Q: The target is the WXG100 family type VII secretion target from Novacetimonas.

Target sequence: MTDTTQLVSALEGYITALSRNNGAMEQSFGELERSWRALSMVYHGNGAEQFATMFGGSMRKMQECSAMMNLIQHKLKERLEYLRQLDTPGGA

Starting minibinder: KKAKKALKRIKKLLERLIKLYGKMVEKAAKIIDDDDDDDDDDDDDDDDDDDISLYIKFAKLEEKAMDDLFDFLEEEVDELELEEKSGKKD

The predicted pose of the binder on its target:
Amino acid sequence: MTDTTQLVSALEGYITALSRNNGAMEQSFGELERSWRALSMVYHGNGAEQFATMFGGSMRKMQECSAMMNLIQHKLKERLEYLRQLDTPGGA
Amino acid sequence: KKAKKALKRIKKLLERLIKLYGKMVEKAAKIIDDDDDDDDDDDDDDDDDDDISLYIKFAKLEEKAMDDLFDFLEEEVDELELEEKSGKKD
């Protein structure tokens, strides 16, 4: 019995879900940045300055989280490829 | 007014990002959970689990920061709407 087949299937599904969700996060992040730029043209005052400070901090953290997830996805894809080589049938 | 429309769009984007971070944490936790009960669990010092655990910590902190931002914007929109409705001059 090979647990490798179950591992490959689970890992493949996991990487797919992570990649899809991370892509959606990056897209939403781009939309957020553009919306913030549009807001800063028309929204001024003490509340706007407070928001800008909070948003800037959150933006840096989002970029860090995205970088970490990209690295994790890369490592998991390498592991998936290794497991696929082991799972290849020997009876070609 | 354009400011109010932009604020509401940013609120929707924050809500969407909060949901996405929650899903990412869930998926990352499942990777760690699936790794626990294998027969070869002591054979290698794999640092993937450490990286994933760190991501989960950061993602949870960012989710909370976004929730605080969302609440802040909700109050700002409510204040803008009250000012428009009241029509107050000083």
């Amino acid at each position: 019995m090979t647990d490798t087949t179950q591992l490959v299937s689970a890992l493949e599904g996991y990487i797919t879900a992570l990649s899809r969700n991370n892509g959606a996060m990056e897209q939403s992040f781009g939309e957020l940045e553009r919306s913030w730029r549009a807001l800063s043209m028309v929204y001024h005052g003490n509340g706007a300055e407070q928001f800008a400070t909070m948003f800037g901090g959150s933006m840096r953290k989002m970029q860090e989280c995205s970088a970490m997830m990209n690295l994790i996805q890369h490592k998991l894809k390498e592991r998936l490829e290794y497991l696929r080589q082991l799972d290849t049938p020997g009876g070609a | 007014k354009k400011a109010k429309k932009a604020l509401k769009r940013i609120k929707k984007l924050l809500e969407r990002l909060i949901k996405l971070y929650g899903k990412m944490v869930e998926k990352a936790a499942k990777i760690i959970d699936d790794d626990d009960d294998d027969d070869d669990d002591d054979d290698d010092d794999d640092d993937d689990d450490d990286d994933i655990s760190l991501y989960i910590k950061f993602a949870k902190l960012e989710e909370k920061a976004m929730d605080d931002l969302f609440d802040f914007l909700e109050e700002e929109v409510d204040e803008l709407e009250l000012e428009e409705k009241s029509g107050k001059k000083d």

A: Every structure here is computed, and every verdict on binding comes from those models rather than from measurement.

Q: What happens when binder Ala29 goes to Lys and Leu54 to Tyr?

A: The step is predicted to be neutral. Position 29, in the first helix, has no lasting target contact either way. In the second helix, Tyr54 rests on target Met68 just as Leu did. Binder Phe58 picks up target Lys61, Glu64 and Cys65, to no evident advantage. The starting design remains the baseline.

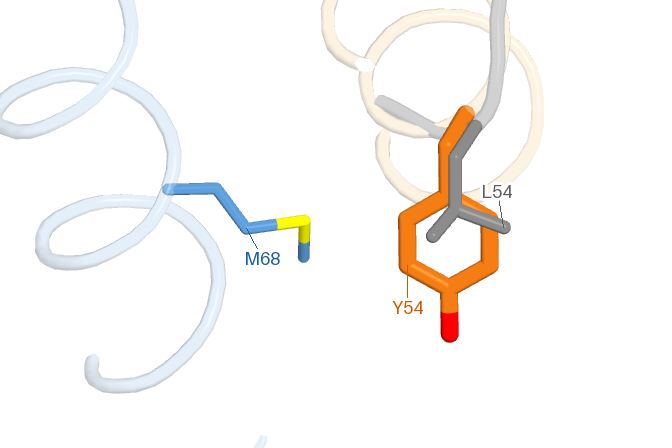
Leu54 to Tyr beside target Met68, with the old side chain gray, the new one orange and target residues blue. Throughout, dashed lines are the polar contacts of just the one model drawn; only those that persist from model to model count as bonds in the text.

Q: What about Leu69 to Met with Ser86 to Ala?

A: Predicted affinity increases. Leu69, in the second helix, lay against target Phe51 and Met54, and the longer, more flexible Met also reaches Phe55 and Ser58. Binder Asp34 gains contact with target Tyr14. Position 86 stays off the interface, so fuller coverage of the hydrophobic patch by Met69 is the likelier cause. Both swaps enter the baseline.

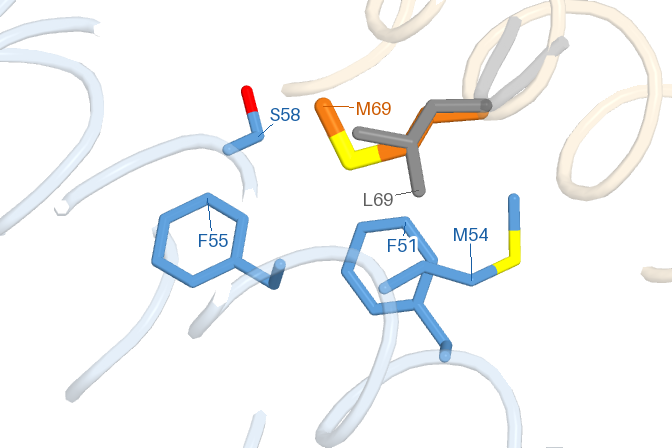
Leu69 to Met with target Phe51, Met54, Phe55 and Ser58.

Q: And Leu17 to Met, Tyr55 to His and Leu73 to His?

A: These are predicted to be strongly deleterious, leaving no reliable bound arrangement. Leu17 touched target Met25, Ser28 and Met62, Tyr55 spanned Cys65, Met68, Met69 and Ile72, and Leu73 met Phe51. Polar histidines probably suit such greasy surfaces poorly, though the blame cannot be divided. The baseline stays.

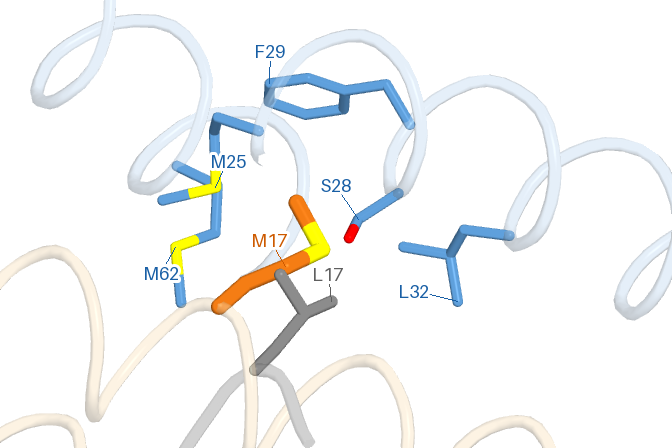
Leu17 to Met among target Met25, Ser28, Phe29, Leu32 and Met62.

Q: How do Ile10 to Val, Asp34 to Ala and Met66 to Arg fare?

A: Predicted affinity decreases sharply, and the binder has no dependable placement. Ile10, in the first helix, sat among target Leu32, Ser35, Trp36 and Leu39. Asp34 hydrogen-bonded to target Tyr14, and Met66 lay on target Met62. Shrinking Ile10 could leave a gap, and Arg66 would bring charge to a nonpolar contact. None is kept.

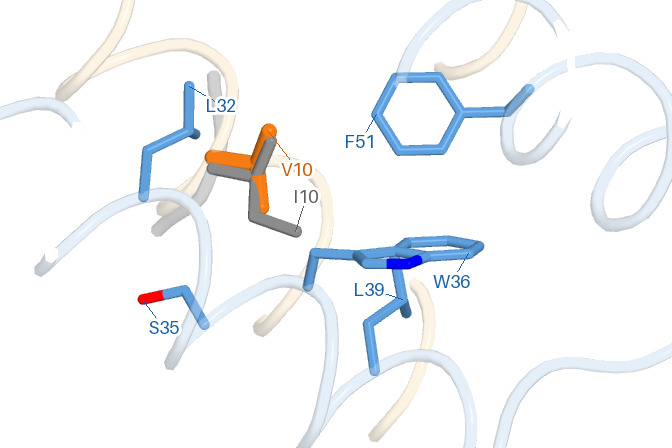
Ile10 to Val with target Leu32, Ser35, Trp36, Leu39 and Phe51.

Q: What does Leu14 to Val do alongside Phe72 to Asn?

A: The pair is predicted to be highly deleterious, with no trustworthy complex. Leu14 only grazed target Leu32, whereas Phe72 covered target Gly47, Gln50, Phe51 and Met54. Trading that broad ring for a small amide seems the greater loss. The baseline is unchanged.

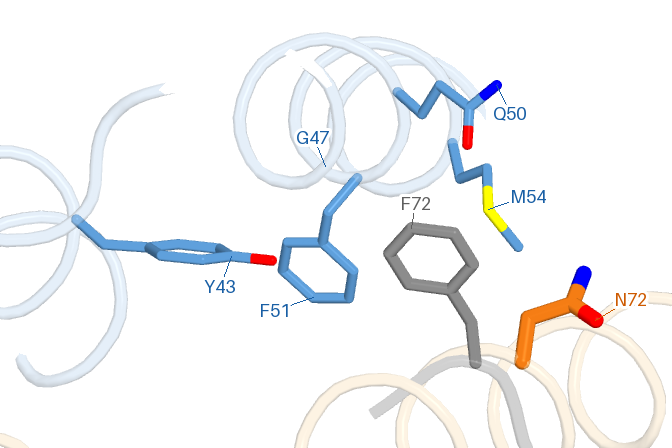
Phe72 to Asn, laid onto the earlier design's pose, with target Tyr43, Gly47, Gln50, Phe51 and Met54.

Q: Suppose Leu13 goes to Val, Leu14 to Met and Tyr21 to Met?

A: Predicted affinity decreases. In the first helix, Val13 keeps target Leu32 but loses Glu31, Met14 settles against Leu32, and Met21 keeps Met25 and Met62 but loses Cys65. Binder Leu17 and Ile31 gain contacts, while Leu7, Asp34 and Met66 lose some. The smaller side chains at 13 and 21 may fill their sites less well. The swaps are dropped.

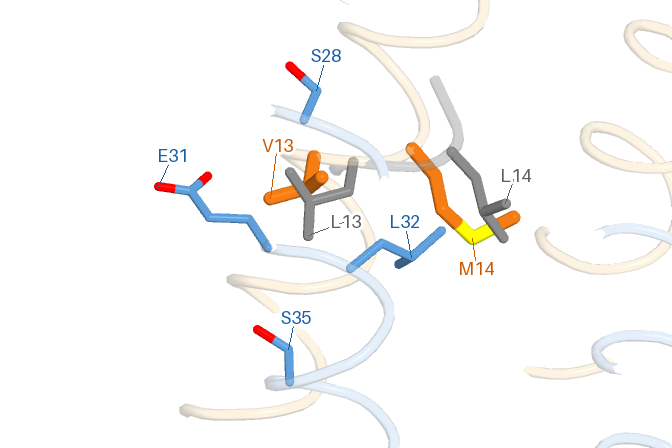
Leu13 to Val and Leu14 to Met near target Ser28, Glu31, Leu32 and Ser35.

Q: What comes of Lys27 to Phe with Glu62 to Ala?

A: The combination is predicted to be deleterious. Lys27 touched target Ala17, while Glu62 hydrogen-bonded to target Ser58 and leaned on Met62. The binder now sits differently, with neither new residue holding a steady contact. Losing the Glu62 hydrogen bond may help unseat it. The baseline holds.

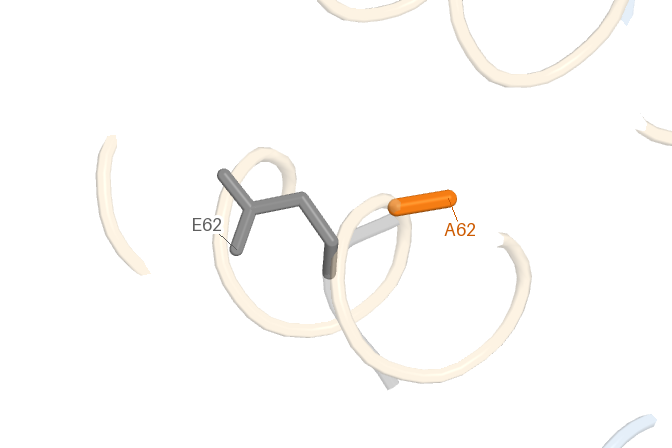
Glu62 to Ala, with the old binder laid onto the new pose and no target residue close enough to draw.

Q: And Lys27 to Val with Asp34 to Ala?

A: There is a large decrease in predicted affinity, and no credible binding mode. The swaps remove the Lys27 side chain from target Ala17 and the Asp34 hydrogen bond from target Tyr14. Valine is short and a poor helix former, which might matter, but the cause is unresolved. Neither is adopted.

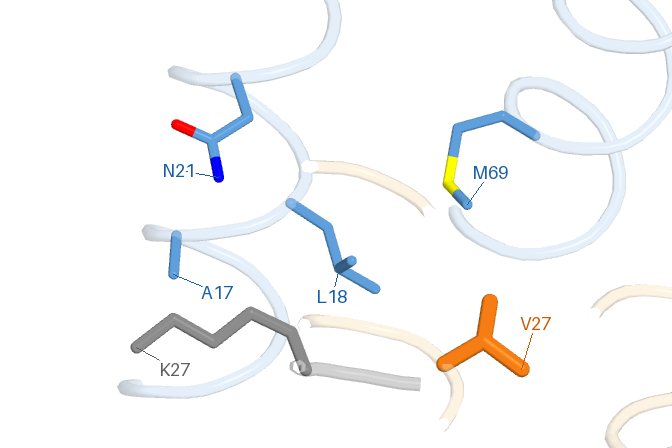
Lys27 to Val, laid onto the earlier design's pose, with target Ala17, Leu18, Asn21 and Met69.

Q: How about Leu20 to Val and Leu73 to Ile?

A: This is predicted to be severely deleterious, and the models find no convincing fit. Leu20 lay on target Ala24 and Met25, and Leu73 on target Phe51. Both replacements stay hydrophobic but branch near the backbone, so reach and shape may be at fault. The baseline stands.

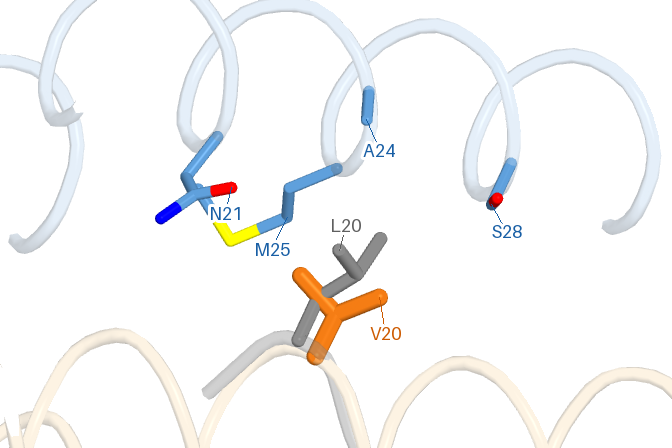
Leu20 to Val with target Asn21, Ala24, Met25 and Ser28.

Q: What follows from Ala3 to Leu, Leu20 to Gln and Lys27 to Phe?

A: Together they are predicted to be beneficial. Ala3 merely brushed the target, whereas Leu3 nestles against Val42 and the loop residue Tyr43. Gln20 gives up target Ala24, keeps Met25 and hydrogen-bonds to Ser28, suiting a partly polar surface. Phe27 adds target Leu18 to Ala17, and binder Arg9 gains target Ser35. No swap can claim sole credit, but Phe27 working here points to Ala62 as the earlier problem. All three join the baseline.

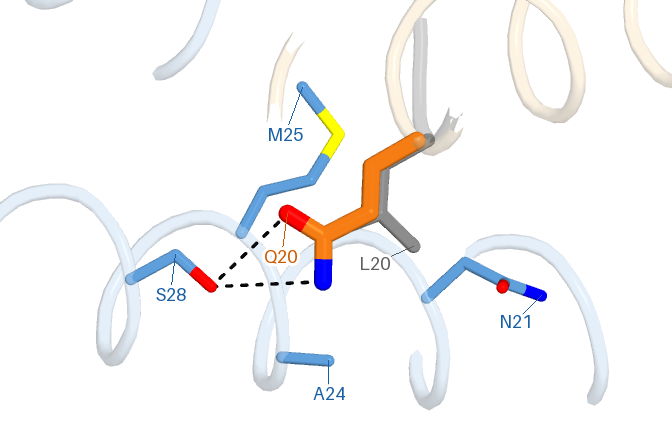
Leu20 to Gln with target Asn21, Ala24, Met25 and Ser28.

Q: What if Gln20 then goes to Asn, and Tyr21 to His?

A: Predicted affinity decreases. The binder adopts another position, where Asn20 has no stable partner. His21 leaves the tyrosine's site on target Met25, Met62 and Cys65 for Phe29, Leu32 and a hydrogen bond to Ser28. Asn may be too short, and His too polar, to hold the previous arrangement. Both are discarded.

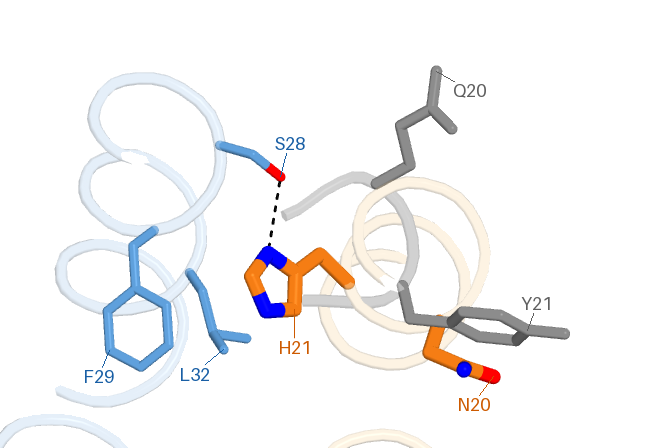
Tyr21 to His and Gln20 to Asn, with the old binder laid onto the new pose, near target Ser28, Phe29 and Leu32.

Q: And Asp51 to Ser with Glu76 to Asp, in the second helix?

A: Predicted affinity decreases steeply. Asp51 touched target Ile72 and formed a salt bridge with Lys75, while Ser51 offers only a hydrogen bond to Lys75. Asp76 retains contact with target Tyr43 and hydrogen-bonds to it. The lost charge pair may contribute, but these modest changes do not explain so large a drop. The baseline is retained.

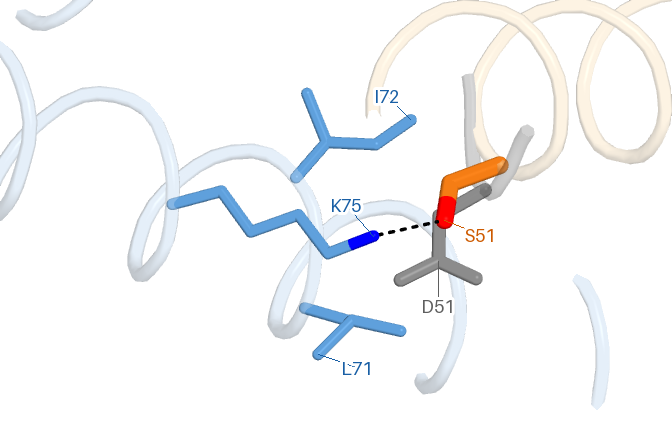
Asp51 to Ser beside target Leu71, Ile72 and Lys75.

Q: What is the effect of Asp34 to Ala with Phe58 to Lys?

A: The step is predicted to be beneficial. Ala34 loses the hydrogen bond to target Tyr14 and only skims Leu7, Leu11 and Tyr14. Lys58 lies on target Met68 as Phe did, and binder Glu62 packs less against target Ser58. These contacts do not account for the gain. Both swaps carry forward, and Ala34 alone looks unlikely to have caused the earlier failures.

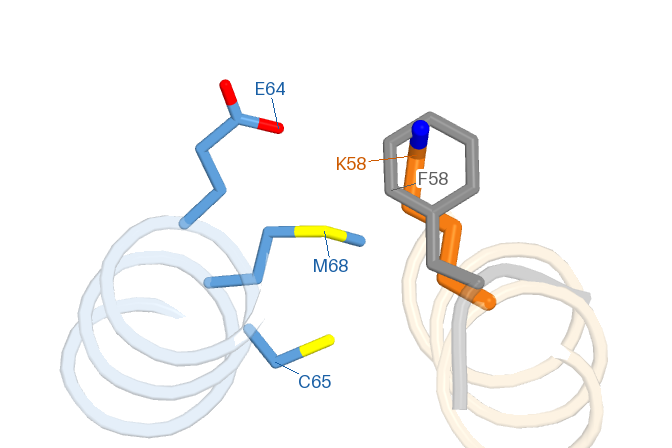
Phe58 to Lys near target Glu64, Cys65 and Met68.

Q: How do Ile10 to Leu and Met69 to Leu turn out?

A: They are predicted to be strongly deleterious. Leu10 loses target Ser35 but reaches Trp36, Leu39, Phe51 and Phe55, while Leu69 loses target Ser58. Binder Leu17 and Gln20 gain partners, but Leu17 leaves target Ser28, and Met24 leaves target Asn21 and Asn22. Extra hydrophobic contact at one spot may disturb the fit farther along, and the step also undoes the earlier Met69 swap. The baseline stays.

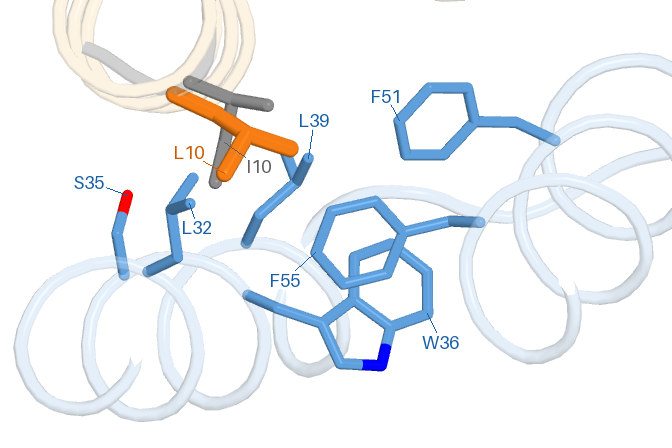
Ile10 to Leu among target Leu32, Ser35, Trp36, Leu39, Phe51 and Phe55.

Q: What about Ala6 to Val, Ile52 to Val and Ala59 to Phe?

A: A large decrease in predicted affinity follows, with no reliable docking. Ala6 touched target Leu39, Ile52 met Ile72 and Leu76, and Ala59 just brushed Cys65. Phe59 could crowd the interface and Val52 could underfill it, though neither is tested alone. None carries forward.

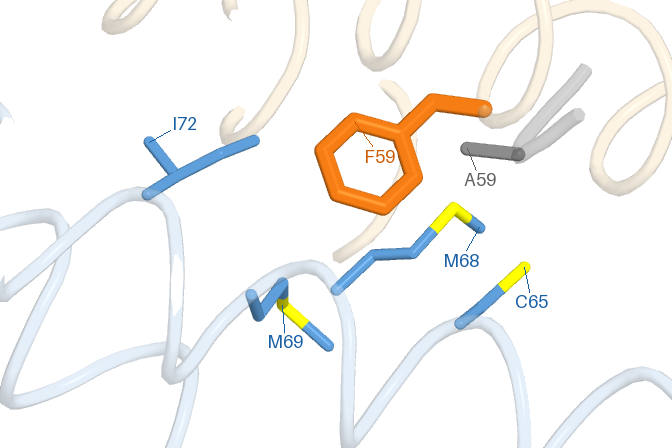
Ala59 to Phe near target Cys65, Met68, Met69 and Ile72.

Q: And Ala6 to Arg with Asp48 to Ile?

A: Predicted affinity increases. Arg6 keeps target Leu39, extends over Ala38 and hydrogen-bonds to its backbone. Ile48, in the second helix, trades a salt bridge with target Arg79 for packing on Lys75 and Leu76. Binder Lys23 gains target Asn21, while Leu17 loses target Leu32. Either Arg's reach or Ile's nonpolar surface could be responsible. Both enter the baseline.

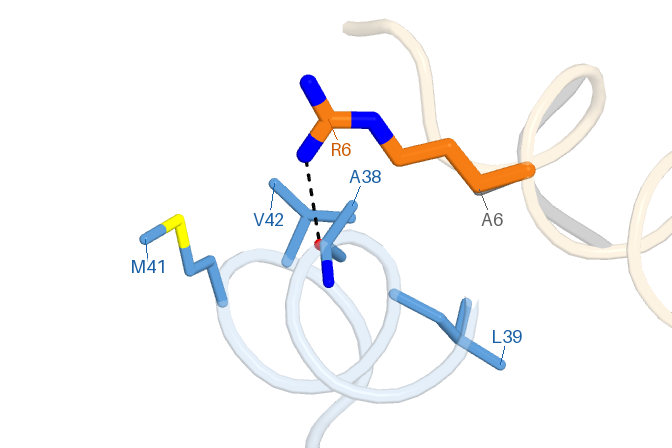
Ala6 to Arg with target Ala38, Leu39, Met41 and Val42.

Q: What happens with Leu7 to Ala and Ile10 to His?

A: The pair is predicted to be highly deleterious. Leu7 lay on target Leu39 and Tyr43, and Ile10 on Leu32, Ser35, Trp36 and Leu39. The binder shifts, putting Ala7 on target Tyr14 and His10 on Leu18, while binder Leu17, Tyr21 and Lys23 lose contacts. The original hydrophobic pair probably anchors the first helix. The baseline is unchanged.

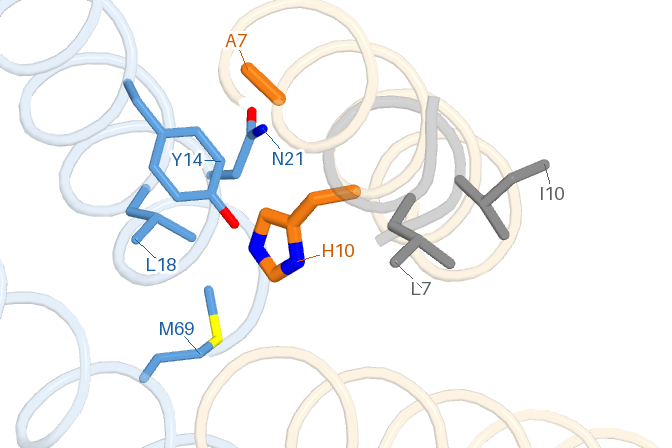
Ile10 to His and Leu7 to Ala, with the old binder laid onto the new pose, near target Tyr14, Leu18, Asn21 and Met69.

Q: Which design is best overall?

A: The baseline reached with Arg6 and Ile48, which also carries Leu3, Gln20, Phe27, Ala34, Lys58, Met69 and Ala86. Its predicted affinity is far above that of the start, and its interface is modelled with confidence.

Final sequence: KKLKKRLKRIKKLLERLIKQYGKMVEFAAKIIDADDDDDDDDDDDDDIDDDISLYIKKAKLEEKAMDDMFDFLEEEVDELELEEKAGKKD

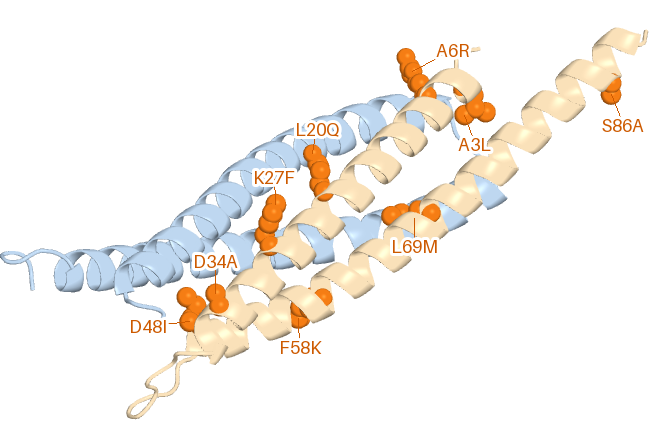
The final complex, with the target pale blue, the binder pale orange and side chains that differ from the start as orange spheres.

Q: What does this target want from a binder?

A: The predictions favor two helices with well-fitted hydrophobic faces, although grouped swaps leave individual contributions uncertain. On the first helix, they favor Leu3, Leu7 and Ile10 along the target's stretch from Leu32 to Tyr43, Tyr21 on target Met25, Met62 and Cys65, and Phe27 on target Ala17 and Leu18. On the second, they favor Ile48 by target Leu76, aromatic Tyr55 across the patch from Cys65 to Ile72, and Met69, Phe72 and Leu73 around target Phe51.

Polar side chains are favored where they reach a partner: Arg6 to the backbone of target Ala38, Gln20 to Ser28, Asp51 to Lys75 and Glu62 to Ser58. Binder positions 29, 54 and 58 appear more tolerant. The models argue against shortening the anchoring side chains, putting His or other polar groups on hydrophobic patches, adding bulk at position 59, and assuming that Leu, Ile and Val are interchangeable.